Designing an antibody against a Rhodobacterales lysozyme inhibitor

How can a binder grip a surface that mixes exposed charges with oily patches? This site on a lysozyme inhibitor from Rhodobacterales spans strands and loops rich in acidic residues, interspersed with threonines, hydrophobic side chains and a few basic groups. Covering such a surface displaces water, so a binder must balance close packing against the needs of the polar groups it buries.

The binder is an antibody Fv. Its residues are marked VH or VL and numbered sequentially along each chain. Every structure and binding outcome here comes from computation, with no experimental measurement.

Target sequence: MMRLALIPLLATLPLAAQAEEAAFTCRFTAECYEQEACGESTFTLTADLANERIATEFGDLIVVAVKREPGIKTLFATGEGAEYLMSVTPQGARLSSQLNKGPEVLTYFGACEGAFE

Starting design: VH: DVQLQESGPSLVKPSQTLSLTCSVTGDSITSGAWSWIRKFPGNRLEYMGYVDFAGITAYNPSLKSRISITRDTSKNQYYLDLNSVTTEDTATYYCANPGRGYWGQGTLVTVSA VL: DIVLTQSPATLSVTPGNSVSLSCRASQSVYSFLHWYQQKSHESPRLLIKYADERASGIPSRFRGRGRGTRFRLSINSVETEDFGMYFCQQRSRSPLTFGGGTKLEIK

The predicted pose of the binder on its target:
Amino acid sequence: MMRLALIPLLATLPLAAQAEEAAFTCRFTAECYEQEACGESTFTLTADLANERIATEFGDLIVVAVKREPGIKTLFATGEGAEYLMSVTPQGARLSSQLNKGPEVLTYFGACEGAFE
Amino acid sequence: DVQLQESGPSLVKPSQTLSLTCSVTGDSITSGAWSWIRKFPGNRLEYMGYVDFAGITAYNPSLKSRISITRDTSKNQYYLDLNSVTTEDTATYYCANPGRGYWGQGTLVTVSA
Amino acid sequence: DIVLTQSPATLSVTPGNSVSLSCRASQSVYSFLHWYQQKSHESPRLLIKYADERASGIPSRFRGRGRGTRFRLSINSVETEDFGMYFCQQRSRSPLTFGGGTKLEIK
């Protein structure tokens, strides 16, 4: 008769659930179309990777996949007439868009705030 | 069925602040980006700015010192404040989510002494 | 800002005939151009997304074409419900900008 209550130990463990990733913002200052010289950009977005969504002035994107590594997040998203690959580090971000009416590529250069807290 | 409805005064005096409310039903402003757009006499449309699901705003540079877009998620409403108006700000003001194809009916605001 | 120039400013047409509306951008917007219809006392209605994709519920008589800086909206066999204003909008660069509109009117 040595079976004692292990139940209290299990009840305390669920409170250690991880907090959701905070939404973060990105601002891109350069964009490059194909082989053309790069131009100034004002493109911005807000990413909420925990809920797999991105908001832009032009509409919503759906996050399809995220690779999380120390110091870098890489994501694949879709919407608004393109497919997107974005890499984010504390020092900067790169967004490559493949236009659905392509093959054509736009590359954006910028940085994000709040992606690593 | 999503509905956006503008409300606010139809007449504002020069140098005052134009303040409008957009009430959203059928969808939540905690998703996507929610915009203000105006149509001047003569049918010229101008995109003014947005507030997104995280409360982040972006404004047309032509307005950035005068414009503020805010929200109240508990009321599912977002707001436009345009400071220091002149007669050139006379327009029909729309709340919109253009990416989702949502537009309000528009409200005419006249700026006149 | 990207300037969108629509022509003609007014198109008069007899129902049953076909029309074509033009929108020209001051710089490339790639395929990121939408077309809207606005009838009197109504909100704008999205017709065409991304140059050539009809929005949900839009009749097949509406067709978009174009890429880069030159775009057209065609309406085959205009119906009486089609009269009103038509705007193009670019969604390539901030701020979003609109064309000046084309009024489609009877006769």

Each variant is compared with the parent sequence, meaning the best design up to that point.

What happens when VL Y50K puts a lysine into CDR-L2?

Prediction: Binding is expected to be much weaker. The tyrosine hydrogen-bonds to target E80 and packs against E80 and G81. Lysine might seem a natural partner for glutamate, but the variant yields no reliable model of the complex. Its contacts are therefore unknown, though the ring's combination of a flat face and a hydroxyl probably matters.

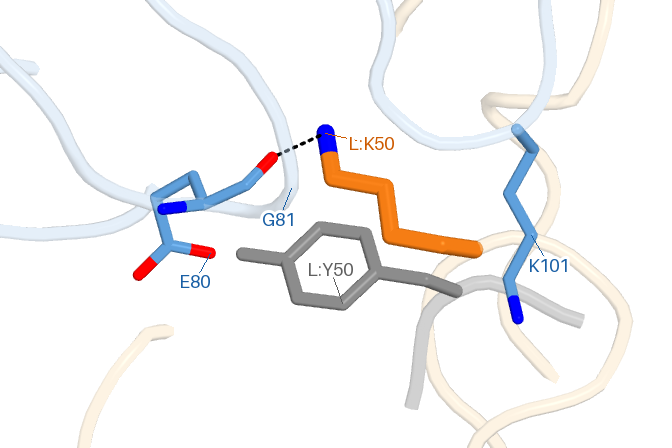
VL Y50K near target E80, G81 and K101, with the old side chain gray, the new one orange and target residues blue. Only one of the repeated predictions is pictured each time, with dashes for its possible hydrogen bonds; the discussion ignores those that don't recur across predictions.

How does VL S94A, in CDR-L3, affect binding?

Prediction: Predicted affinity is higher, and the mutation enters the parent sequence. Alanine gives up serine's hydrogen bond to target E57 but keeps the backbone bond to T42. Elsewhere, VH F53 gains packing against target A23. The hydroxyl seems dispensable, perhaps because its bond does not repay the cost of shedding water.

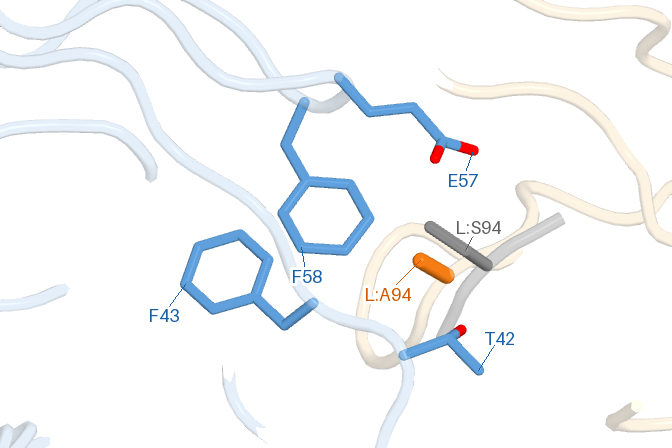
VL S94A beside target T42, F43, E57 and F58.

What is the effect of VH Y50D in CDR-H2?

Prediction: The variant is predicted to bind far more weakly. Tyrosine packs against target E57, and aspartate brings its own negative charge close to that glutamate. Repulsion is a likely cause, along with loss of the ring. The disturbance reaches VL Y30 and F32, which lose contact with target L99 and G81, respectively.

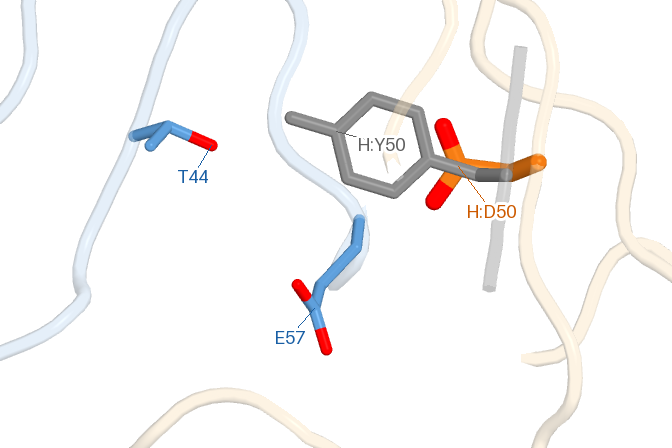
VH Y50D with target T44 and E57.

What does VL D52A do in CDR-L2?

Prediction: Predicted binding is greatly reduced. Aspartate forms a salt bridge with target K101, whereas alanine makes no lasting contact. Although the site is mostly acidic, this loop of the target presents a positive charge, and the binder appears to benefit from matching it.

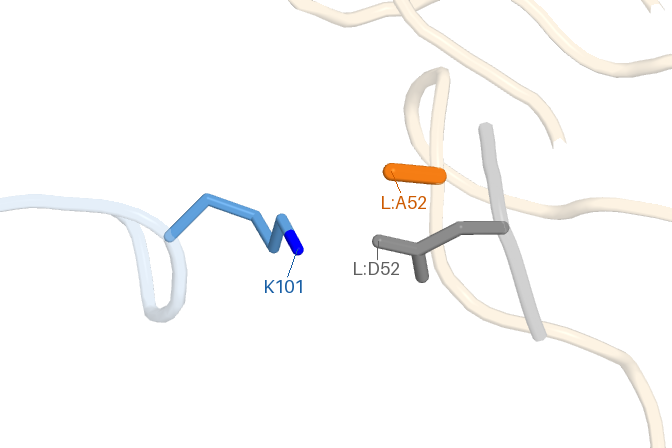
VL D52A next to target K101.

How do VH D52S and T57E in CDR-H2 fare together with VL R91K in CDR-L3?

Prediction: Predicted affinity is much lower. VH S52 still packs on target T46 but lacks the aspartate's hydrogen bond to it. VH T57 only grazes target R27, and its replacement finds no steady partner. VL K91 retains the salt bridge to target E80 and packing on F58, but loses the hydrogen bond to the F58 backbone. Either missing bond could contribute, and the three mutations cannot be judged separately.

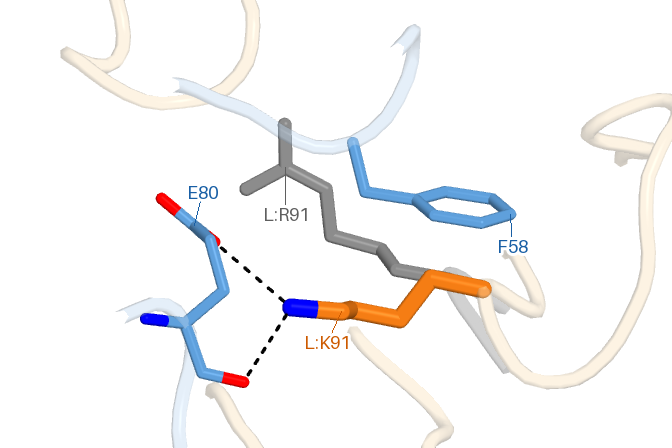
VL R91K with target F58 and E80.

What follows from VH F53L, an exchange of hydrophobic residues in CDR-H2?

Prediction: This mutation is expected to hurt binding badly. Phenylalanine lies across target A23, T46, D48 and A55, while leucine no longer reaches A23. Some hydrogen bonds appear elsewhere, but VL Y30, S31 and F32 all lose packing contacts. The broad ring may help seat the whole Fv in a way that leucine cannot.

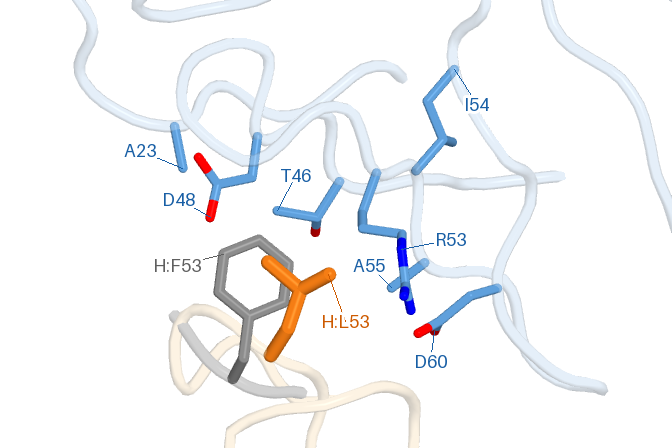
VH F53L among target A23, T46, D48, R53, I54, A55 and D60.

What happens when VH T30S, I56V and R100K are combined, one in each heavy-chain CDR?

Prediction: Predicted binding is improved, and all three are carried forward. Neither threonine nor serine at VH 30 holds a steady contact. VH V56 packs on target T25, as isoleucine does. VH K100 only brushes target D60, where arginine forms a salt bridge. These contacts do not explain the gain or single out a mutation, but the design evidently can do without that bridge.

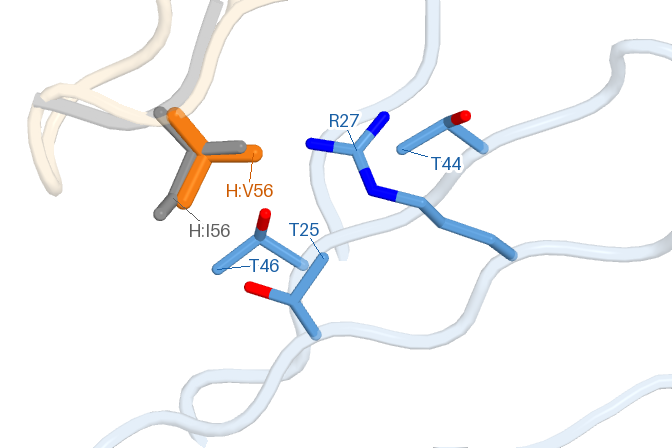
VH I56V near target T25, R27, T44 and T46.

How does the design respond to VH G32R in CDR-H1?

Prediction: Predicted affinity is lower. Glycine makes marginal contact with target A55 and D60, and arginine merely skims D60 without forming a salt bridge. New backbone hydrogen bonds appear nearby, while VH F53 loses its packing on target A23 and T46. The added bulk may shift the neighboring loop.

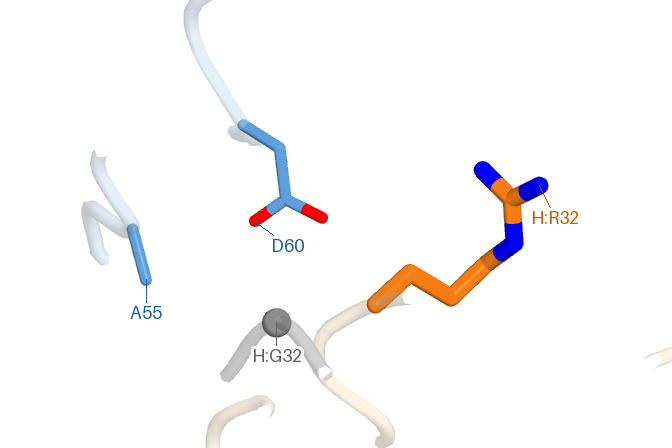
VH G32R beside target A55 and D60.

What does VL R91Y do in CDR-L3?

Prediction: The variant is predicted to bind more weakly. Arginine forms a salt bridge with target E80, packs on F58 and hydrogen-bonds to the F58 backbone. Tyrosine packs on both residues and bonds to the E80 backbone, but cannot pair charges. Nearby VL R93 also loses its contacts with target Y33 and E36. Arginine's blend of charge and hydrogen-bond donors seems to suit this spot better.

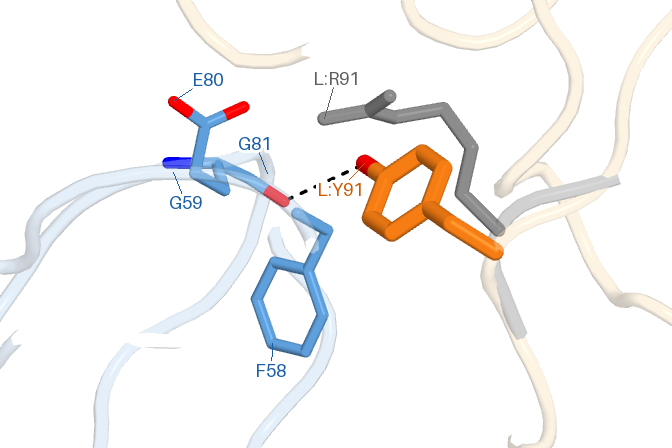
VL R91Y with target F58, G59, E80 and G81.

What is the result of VL A94I, a further change in CDR-L3?

Prediction: Binding is expected to be weaker. Isoleucine adds packing against target E57 and F58, but the backbone hydrogen bond to T42 disappears, as does the bond from VL R91 to the F58 backbone. Since serine and alanine both keep the T42 bond, a small residue probably lets this loop sit close to the target.

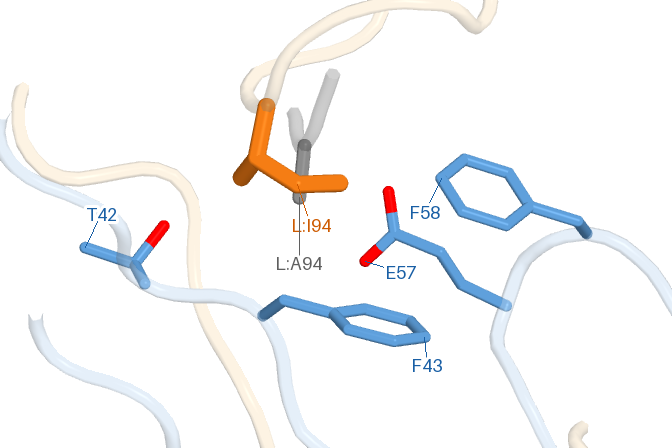
VL A94I near target T42, F43, E57 and F58.

How does tryptophan fare in CDR-L2, as VL D52W?

Prediction: Predicted binding is reduced. The salt bridge to target K101 gives way to a glancing contact, and VL Y50 and E53 lose their polar links to that lysine too. The penalty is smaller than with alanine, but both results suggest that the negative charge is valuable here.

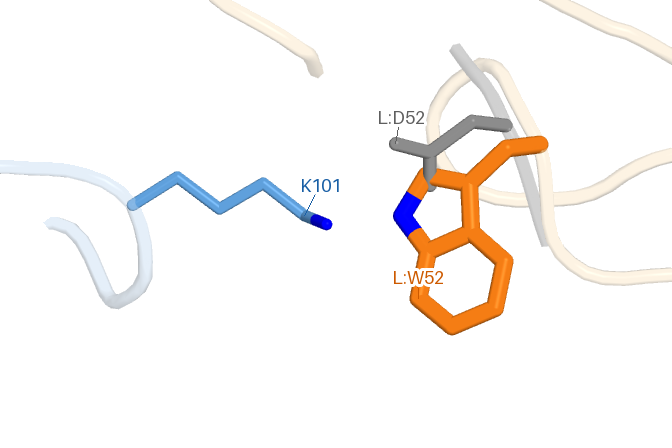
VL D52W next to target K101.

What comes of VL F32R in CDR-L1?

Prediction: Predicted binding is essentially unchanged, and the parent sequence keeps phenylalanine. The ring packs on target G81 and L99, whereas arginine hydrogen-bonds to Y84 and the E80 backbone. The polar contacts appear to compensate for the lost packing.

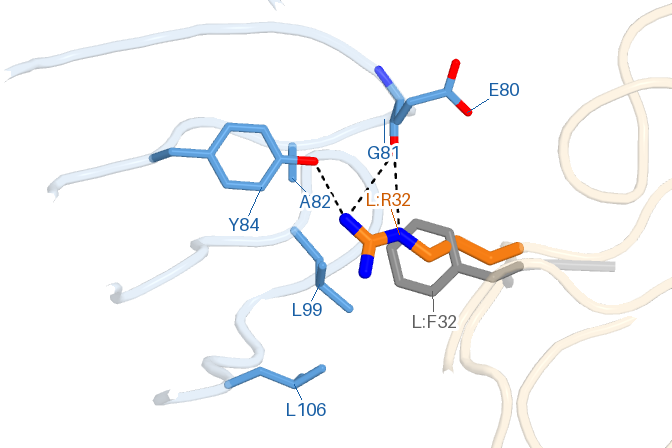
VL F32R among target E80, G81, A82, Y84, L99 and L106.

What happens when VH Y50D is joined by VL F32L and R93K?

Prediction: Predicted affinity is far lower. In the parent, VH Y50 packs on target E57 and bonds to the T44 backbone, and VL F32 rests against target G81 and L99. VL R93, in CDR-L3, forms salt bridges with target E31 and E36 and hydrogen-bonds to Y33. The variant cannot be placed on the target with confidence. VH Y50D is heavily penalized alone and could account for this, leaving the other mutations' effects unknown.

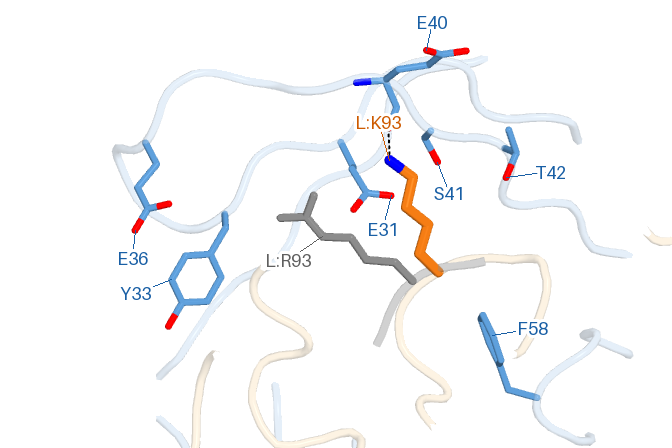
VL R93K with target E31, Y33, E36, E40, S41, T42 and F58.

How do VH G32K and F53Y behave alongside VL S28H in CDR-L1?

Prediction: Together they are expected to hurt binding severely. VH K32 hardly reaches target D60. VH Y53 abandons the phenylalanine's contacts with target A23, T46 and D48, packing on R53, I54 and A55 and bonding to the backbone there. VL 28 stays peripheral, with serine skimming target E36 and histidine skimming E36 and E104. The salt bridge from VL R91 to target E80 is also lost. The shifted ring is a plausible cause, but its effect is not isolated.

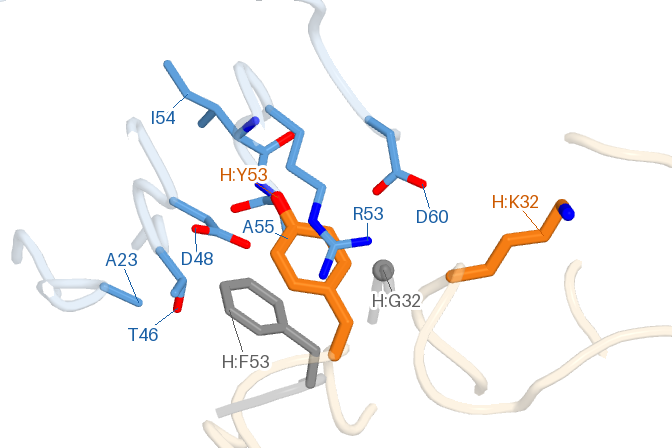
VH F53Y and G32K near target A23, T46, D48, R53, I54, A55 and D60.

What is the effect of VL L96I in CDR-L3?

Prediction: The variant is predicted to bind more tightly and becomes the parent sequence. Both residues pack on target E57 and F58 and make a backbone hydrogen bond to E57. Isoleucine branches closer to the backbone and may fit more snugly, but the contacts themselves show no reason for the gain.

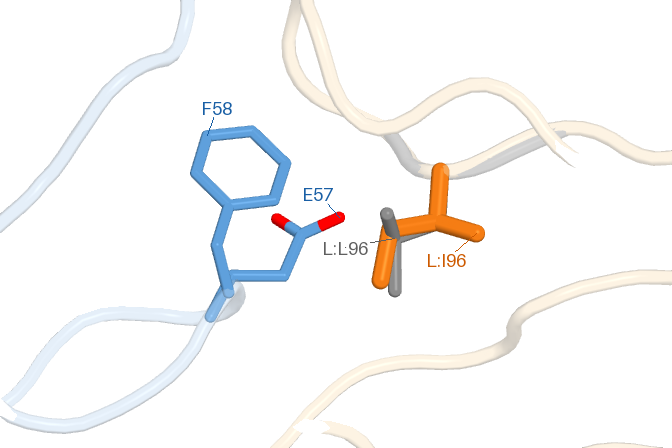
VL L96I against target E57 and F58.

The best design overall carries VH T30S, I56V and R100K with VL S94A and L96I. Its interface is modelled with confidence, and its predicted affinity is much higher than that of the starting design.

Final design: VH: DVQLQESGPSLVKPSQTLSLTCSVTGDSISSGAWSWIRKFPGNRLEYMGYVDFAGVTAYNPSLKSRISITRDTSKNQYYLDLNSVTTEDTATYYCANPGKGYWGQGTLVTVSA VL: DIVLTQSPATLSVTPGNSVSLSCRASQSVYSFLHWYQQKSHESPRLLIKYADERASGIPSRFRGRGRGTRFRLSINSVETEDFGMYFCQQRSRAPITFGGGTKLEIK

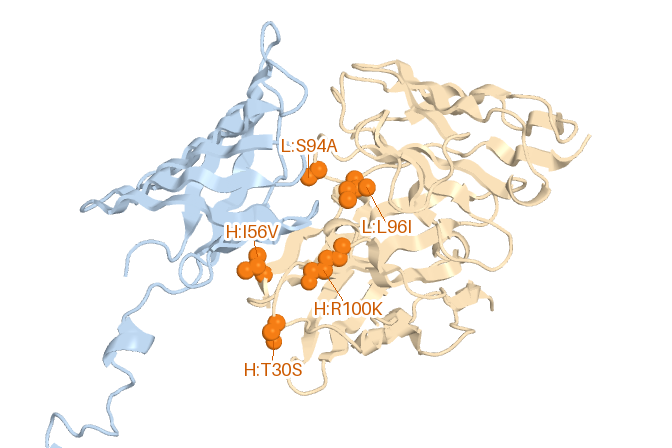
The final complex, with the target pale blue, the binder pale orange and the side chains that differ from the start as orange spheres.

What does this target want from a binder? The predictions favor aromatic side chains at three positions: VH F53 over target A23, T46, D48 and A55, VH Y50 against target E57, and VL Y50 against target E80 and G81. They favor charges matched to particular partners, with aspartate at VL 52 facing target K101 and arginine at VL 91 facing target E80. In CDR-L3, a small alanine at VL 94 preserves the backbone bond to target T42, and isoleucine at VL 96 suits target E57 and F58. VL 32 accepts either phenylalanine or arginine.

The predictions argue against placing an acid at VH 50, removing the acid at VL 52, replacing the rings at VH 53 or VL 50, and adding bulk at VH 32 or VL 94. Extra positive charge brings no automatic benefit on this acidic surface, and the changes that improve predicted binding are all conservative ones.